Scientist: The target is a DUF4296 domain-containing protein from Protochlamydia. Its site is mostly helical, mixing hydrophobic and charged side chains, and the binder is a nanobody.

Target: MNRYRHVFFLIGCFLFLTSCGPKSLEDYKEEGKGITRSLIQELREIRNRDQLLASTSLLQKRFDQLVFVMIGAREFQYKYPNMESHELTLADHELSDKLRIELNRIYHIEGAKQIIEKCQEMALNRLDACEKKLSK

Starting nanobody: QVQLVESGGGVVQPGRSLRLSCAASGFSVSIYDMGWYRQAPGKQRELVAYISTLFNSIRYADSVKGRFTISRDNSKNTMYLQMNSLKPEDTAVYYCARVNFGSGDAAYWGQGTQVTVSS

A model of the two together, with the target as the first chain:
């Protein structure tokens, strides 16, 4: 049907052309916090090696999302170097502490370090590439 | 080869300051989570300061809050620990480490640098 394909094309172009991403360093910070909350919730469901192995695709996705936000923030700061950022709040520190606690617990599961590092590998390689690009 | 080399330790009087450096090679200090740890004689190694890559957030042990400051200089690939208002109880071997991403679990360690605070 021509009308259906026409409408789908226009919707797709609109979604592709609209900027829905962060517009400030605070926007990147808030997006990262949202992803972190989801990650904490998912990590809490992992209590043994079998559950960790079952979660690797989801964890890889979360690390990729976090690094994507970090890269965006670094590129934004590079483009607008004089823009001030807000200091971390008590709530920001508490969120980071919750993630650390859950990751520490999971790293003590037998064989978890290698599994988690593999989940992070692509994400951290992208972050390293970004750092090299921006360090000129 | 991942390497971490601490420097800046020494003998100082109480109330004085020292700045420790951790020169890294084989990785970027801006990418991995890192921390400063210390071990006093007869005690277990403890976390002093931790910097998280995820939110660029920093945590300190309660015993050093307000006196110590962790930082990184990406251009020198070096992490620092500024230690002000030093006390005899700060006497220890200080280690830097590259930690597991987002956690306090160290994966790579430096050889350590001695800090001695005495009258």
């Amino acid at each position: 049907m021509n009308r259906y394909r026409h409408v789908f094309f226009l919707i797709g172009c609109f979604l592709f052309l609209t900027s829905c991403g962060p517009k400030s360093l605070e926007d990147y910070k808030e997006e990262g916090k949202g992803i972190t909350r989801s990650l904490i919730q998912e990590l809490r469901e992992i209590r043994n090696r079998d559950q960790l192995l079952a979660s690797t695709s989801l964890l890889q996705k979360r690390f990729d999302q976090l690094v994507f936000v970090m890269i965006g923030a670094r590129e934004f700061q590079y483009k607008y170097p004089n823009m001030e950022s807000h200091e971390l709040t008590l709530a920001d520190h508490e969120l980071s502490d919750k993630l650390r606690i859950e990751l520490n617990r999971i790293y003590h599961i037998e064989g978890a370090k290698q599994i988690i590092e593999k989940c992070q590998e692509m994400a951290l390689n992208r972050l390293d590439a970004c750092e090299k690009k921006l360090s000129k | 080869q991942v390497q971490l080399v601490e420097s800046g330790g020494g003998v100082v009087q109480p109330g004085r300051s020292l700045r420790l450096s951790c020169a890294a090679s084989g990785f970027s200090v801006s990418i991995y989570d890192m921390g400063w740890y210390r071990q006093a004689p007869g005690k277990q190694r403890e976390l002093v300061a931790y910097i998280s890559t995820l939110f660029n957030s920093i945590r300190y042990a309660d015993s050093v809050k307000g006196r110590f400051t962790i930082s990184r200089d990406n251009s020198k690939n070096t992490m620092y620990l500024q230690m002000n208002s030093l006390k005899p109880e700060d006497t220890a071997v200080y280690y830097c480490a590259r930690v597991n991403f987002g956690s306090g679990d160290a994966a790579y360690w430096g050889q350590g640098t001695q800090v001695t605070v005495s009258s």

Colleague: Every structure and binding effect we discuss is computed, not measured. Numbering runs sequentially along each chain. Mutations are always in the binder, and the residues they touch are the target's.

Scientist: Take G104D+D105E, in CDR3. The glycine grazes target R100 and N104, and the aspartate grazes N104, Y107 and H108. What happens?

Colleague: Predicted binding is greatly improved, and this becomes the running best. Binder D104 forms a salt bridge with target R100 and hydrogen bonds with N104, while E105 pairs with target K113. Matching acids to these basic residues probably helps, though this trial cannot divide the credit.

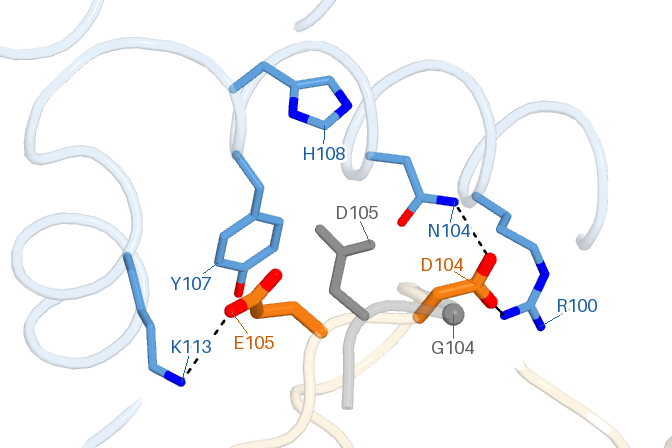
G104D+D105E by target R100, N104 and K113, with old side chains gray, new ones orange and target residues blue. Dashes in these pictures mark polar contacts in a single prediction; the description keeps to bonds found in a majority of the models.

Scientist: What about S28H+N100K? The CDR1 serine hydrogen-bonds to target E131, and the CDR3 asparagine to Y107 and E117.

Colleague: The pair comes out far behind in the prediction. The histidine bonds to target D128 instead, and the lysine rests on Y107 without either of the asparagine's bonds, a plausible cost.

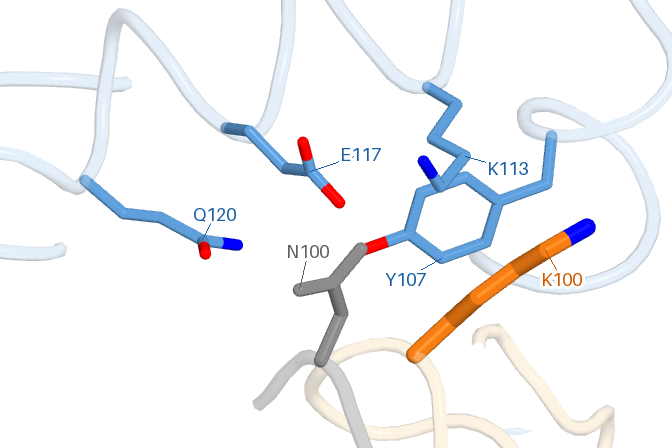
N100K near target Y107 and E117.

Scientist: And E105D alone, shortening the glutamate that touches target Y107 and pairs with K113?

Colleague: It is expected to be a much weaker binder. Aspartate keeps both contacts, so they don't explain it. The longer side chain may let the loop sit better, since binder N100 loses its bond to target Y107.

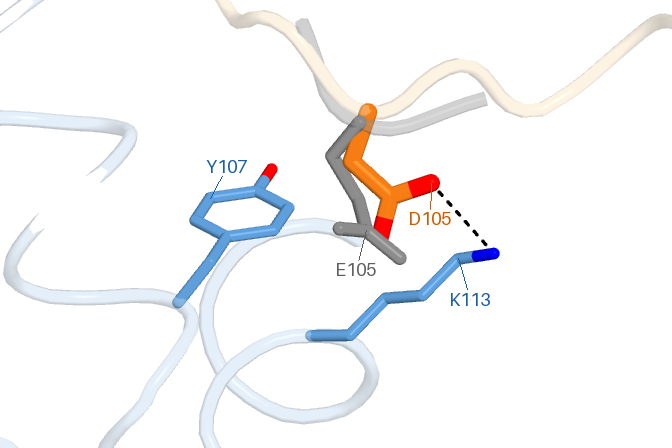
E105D beside target Y107 and K113.

Scientist: Binder N56, in CDR2, only brushes target L88. How does N56D fare?

Colleague: Predicted binding is essentially unchanged, so the running best stays. The aspartate only skims target K29 and L88, probably too loosely to matter.

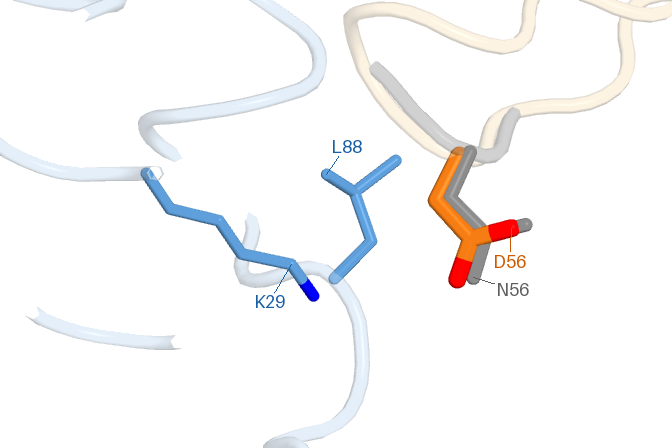
N56D near target K29 and L88.

Scientist: Next is I31T+F101M. The CDR1 isoleucine lies against target R74, L127 and E131. The CDR3 phenylalanine contacts F63, L66 and M70, with a backbone bond to Q120.

Colleague: This is computed to be favorable, and both mutations carry forward. Threonine stays against target L127 and adds a hydrogen bond to D128. Methionine touches F63 and L124 and keeps the backbone bond. The new hydroxyl, the flexible hydrophobic chain, or both may help.

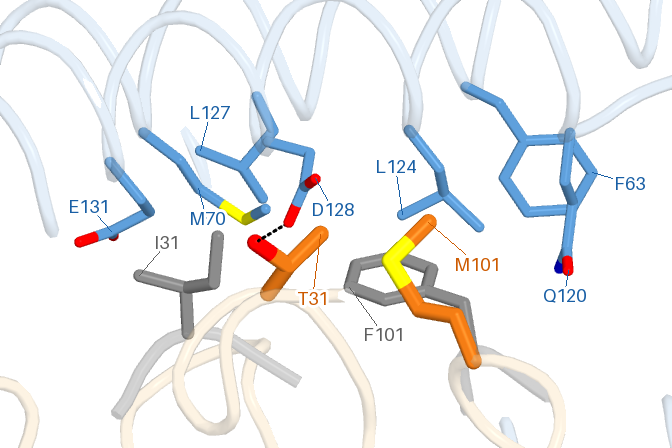
I31T+F101M among target F63, L124, L127 and D128.

Scientist: What does F27R+M101I do? Binder F27, in CDR1, hardly reaches target D128, while M101 has the contacts you just described.

Colleague: Predicted binding is sharply reduced. Arginine bonds to target N125, but isoleucine loses F63 and the Q120 bond. Its branched shape may fit poorly, or the arginine may disturb CDR1, where two bonds to target D128 disappear.

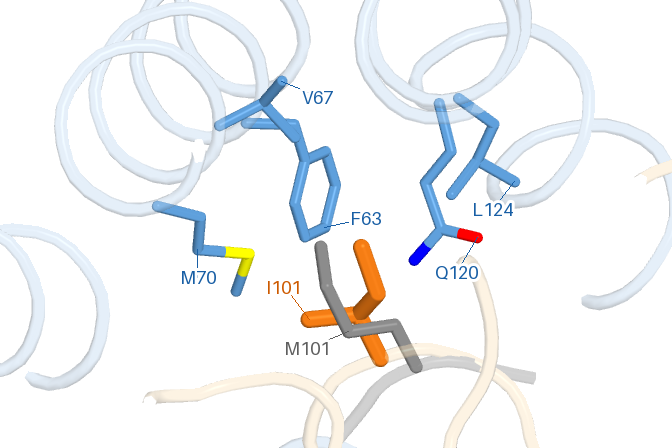
M101I near target F63, Q120 and L124.

Scientist: And N100D+E105F? The asparagine bonds to target Y107 and E117, and the glutamate lies against Y107 and K113.

Colleague: That is computed to be strongly unfavorable. Aspartate loses both bonds, perhaps because it cannot donate a hydrogen bond to target E117. Phenylalanine touches N104, Y107 and H108 but leaves K113, so either mutation could be responsible.

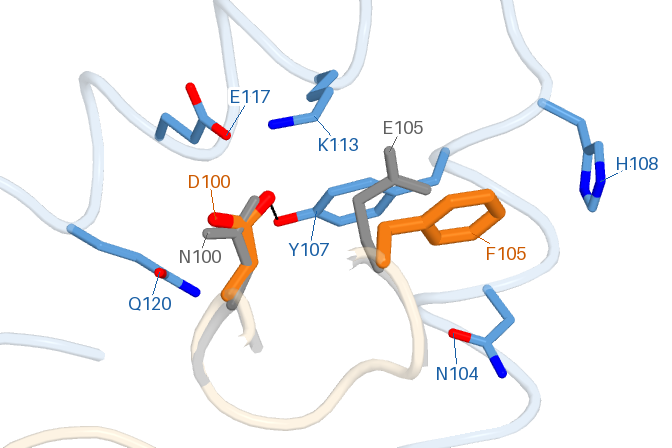
N100D+E105F by target Y107, K113 and E117.

Scientist: Consider T31I+R59I. The threonine bonds to target D128, and the CDR2 arginine sits near the like charge of target R100.

Colleague: The prediction puts it far behind. Binder I59 has no lasting contact, and positions 31 and 28 both lose their bonds to target D128. Those losses may outweigh any relief from repulsion.

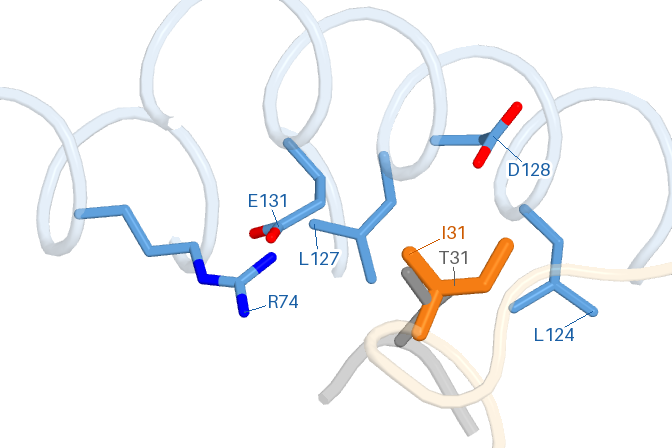
T31I beside target L127, D128 and E131.

Scientist: What if that threonine, resting on target L127 and D128, is replaced through T31W?

Colleague: It comes out level in the prediction, and threonine stays. Tryptophan spreads over target M70, I71, R74 and L134, among others, and bonds to E131. The added packing may merely offset the bonds to D128 lost at binder positions 28 and 31.

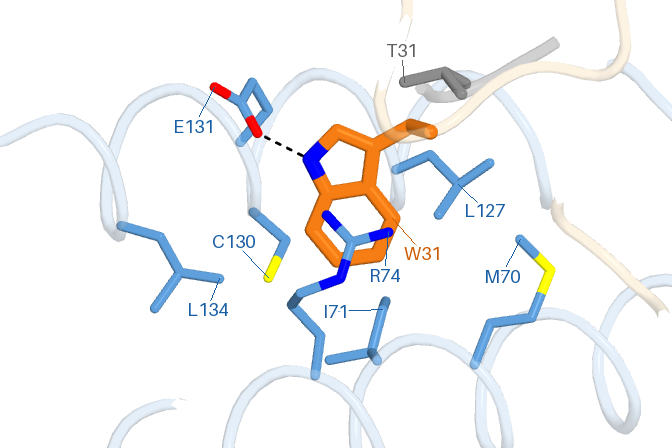
T31W among target M70, I71, R74, E131 and L134.

Scientist: How about L54G, removing a CDR2 side chain that rests on target L66 and M70?

Colleague: Predicted binding is about the same, and leucine is retained. Glycine scarcely meets M70, but binder T53 gains a hydrogen bond to target R74, which may compensate.

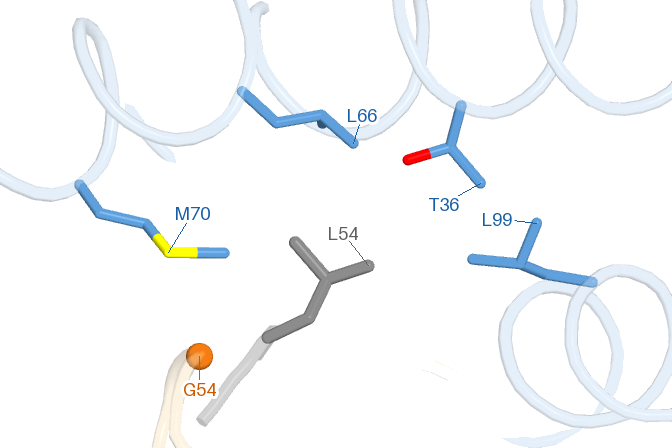
L54G near target L66 and M70.

Scientist: And R59E+S103D? The arginine is close to target R100, and the CDR3 serine touches L103 and Y107.

Colleague: This variant is expected to be a far weaker binder. The aspartate pairs with target K113 but also approaches E117, and the glutamate lands near D97. Repulsion between acids is a likely cause.

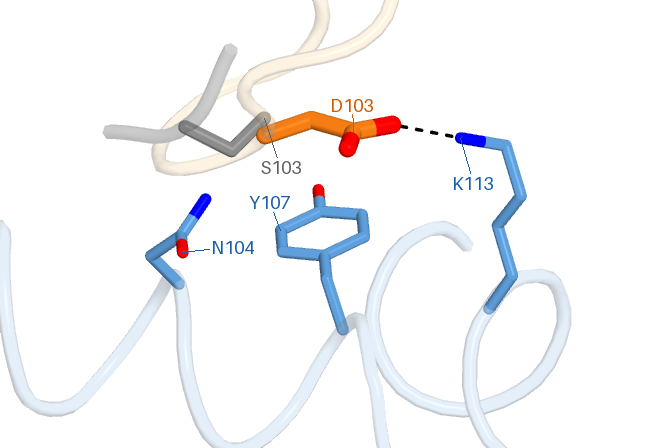
S103D by target N104, Y107 and K113, with the old binder laid onto the new pose.

Scientist: Then T31N+I58S? The threonine has its bond to target D128, while the CDR2 isoleucine makes no consistent contact.

Colleague: The pair is computed to be neutral and is not kept. Asparagine preserves the D128 bond and adds others to target R74 and the L127 backbone, perhaps balancing those that binder S28 loses. The new serine finds no partner.

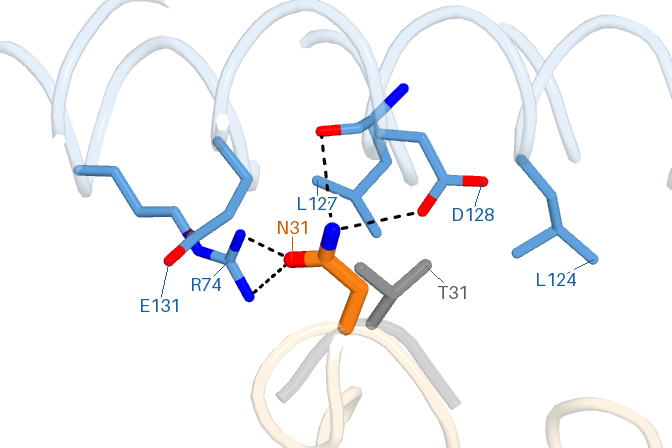
T31N beside target R74, L127 and D128.

Scientist: Binder S28 bonds to target D128 through both backbone and side chain. What does S28T change?

Colleague: Predicted binding is practically unchanged, so serine remains. Threonine keeps both bonds and also touches target E131, suggesting either hydroxyl serves.

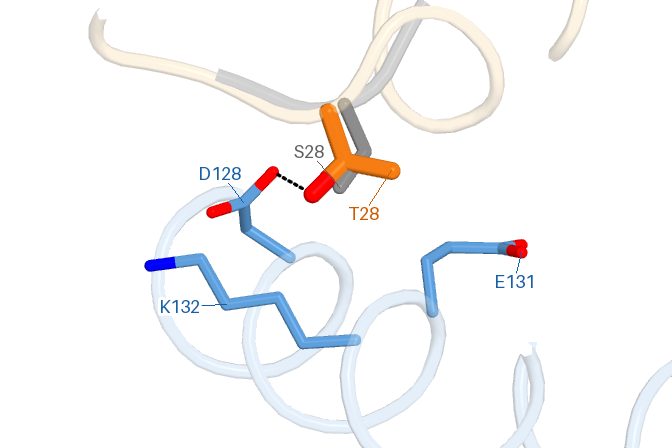
S28T near target D128 and E131.

Scientist: What about V99L, at a CDR3 position with no stable target contact?

Colleague: It comes out ahead in the prediction and joins the running best. Leucine only grazes target R100, but that arginine gains a salt bridge with binder D33, packing with binder Y50 and a bond to the backbone of binder S103. The effect is probably indirect, through a shift in the loops.

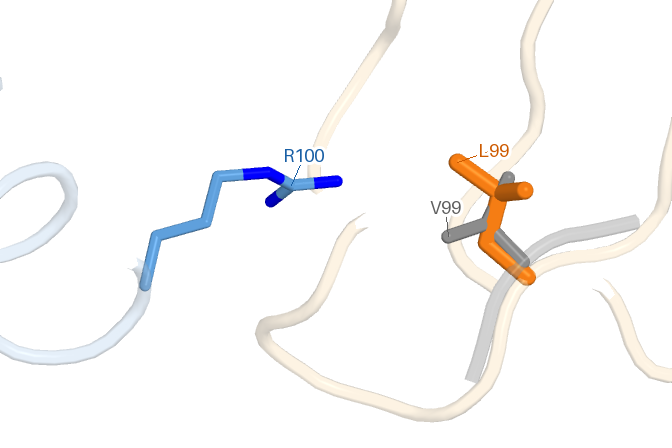
V99L near target R100.

Scientist: Next, L54D+S57K in CDR2. The leucine now lightly touches several target residues, including L66 and M70, and the serine bonds to S96.

Colleague: Predicted binding is reduced. Aspartate holds no contact, lysine loses the S96 bond, and binder F55 slips off target K33, T36 and L95. The new charges may displace the loop.

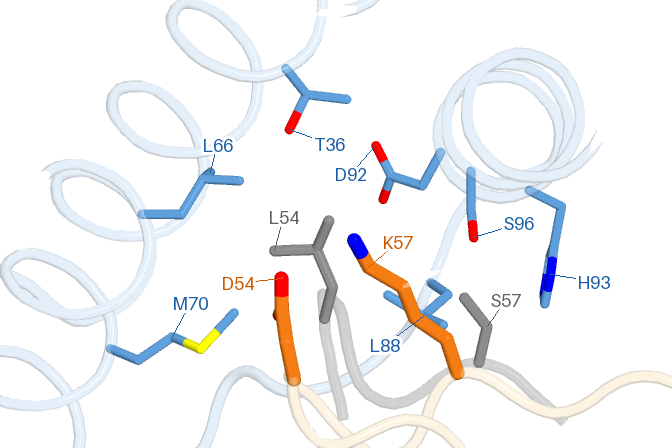
L54D+S57K by target L66, M70 and S96.

Scientist: And G102R? This CDR3 glycine skims target L99, R100 and L103.

Colleague: It is expected to be a weaker binder. Arginine settles against target L99, while binder S28 and T31 lose their bonds to D128. Added bulk may nudge the whole nanobody.

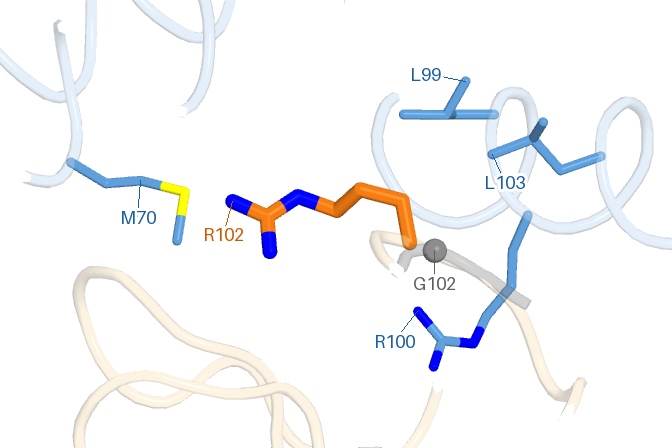
G102R near target L99, R100 and L103.

Scientist: How does M101F+D104L fare? The methionine touches target L124 and bonds to Q120, and the aspartate engages R100 and N104.

Colleague: It is computed to be highly unfavorable. Phenylalanine contacts target F63 and Q120, while leucine lies on R100 without the salt bridge or the N104 bonds. Losing these probably matters, although binder N100 also loses its bonds.

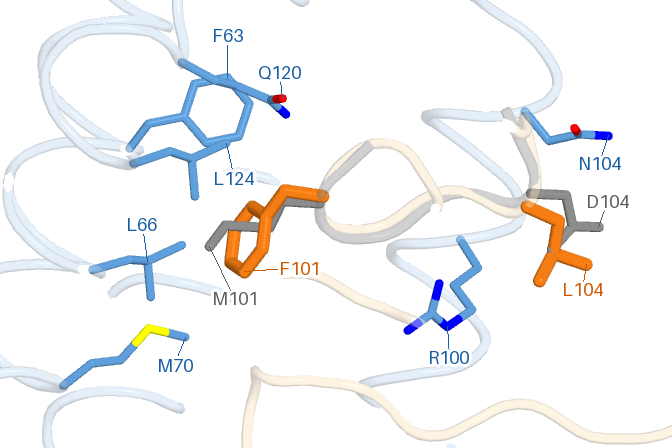
M101F+D104L among target F63, R100, N104 and Q120.

Scientist: What of M101F+G102L, replacing that same methionine and the glycine that skims target L99 and L103?

Colleague: It comes out behind in the prediction. Phenylalanine packs widely, including on target F63, V67 and M70, and leucine meets L99 and L103. Yet the Q120 backbone bond is gone. Crowding at binder position 102 would fit the G102R result, but neither mutation is isolated here.

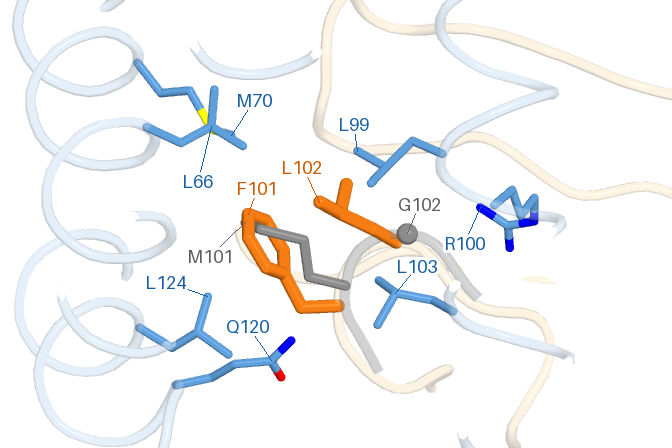
M101F+G102L by target M70, L99, L103 and Q120.

Scientist: Which design is best overall?

Colleague: The one carrying I31T+V99L+F101M+G104D+D105E. It is expected to be a much stronger binder than the start, and its interface is predicted with confidence.

Final nanobody: QVQLVESGGGVVQPGRSLRLSCAASGFSVSTYDMGWYRQAPGKQRELVAYISTLFNSIRYADSVKGRFTISRDNSKNTMYLQMNSLKPEDTAVYYCARLNMGSDEAAYWGQGTQVTVSS

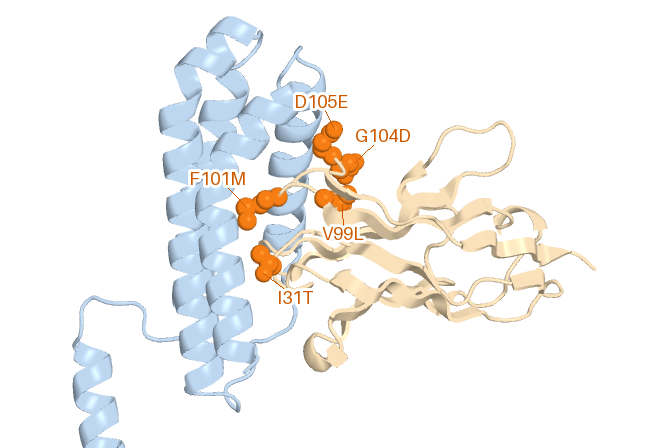
The final complex, with the target pale blue, the binder pale orange and side chains that differ from the start as orange spheres.

Scientist: So what does this target want from a binder?

Colleague: In CDR3, the predictions favor aspartate at 104 for target R100 and N104, and glutamate rather than aspartate at 105 for target K113. They also favor leucine at 99 and glycine at 102. Asparagine at 100, bonding to target Y107 and E117, and methionine at 101, against target L124, look useful, though that evidence comes from paired mutations.

In CDR1, small polar side chains at 28 and 31 suit target D128, although tryptophan is tolerated at 31. In CDR2, binder F55 supplies packing, S57 bonds to target S96, and R59 pairs with target D97.

The predictions argue against bulk at binder position 102, acids beside target D97 or E117, and trading the CDR3 salt bridges for hydrophobic contact.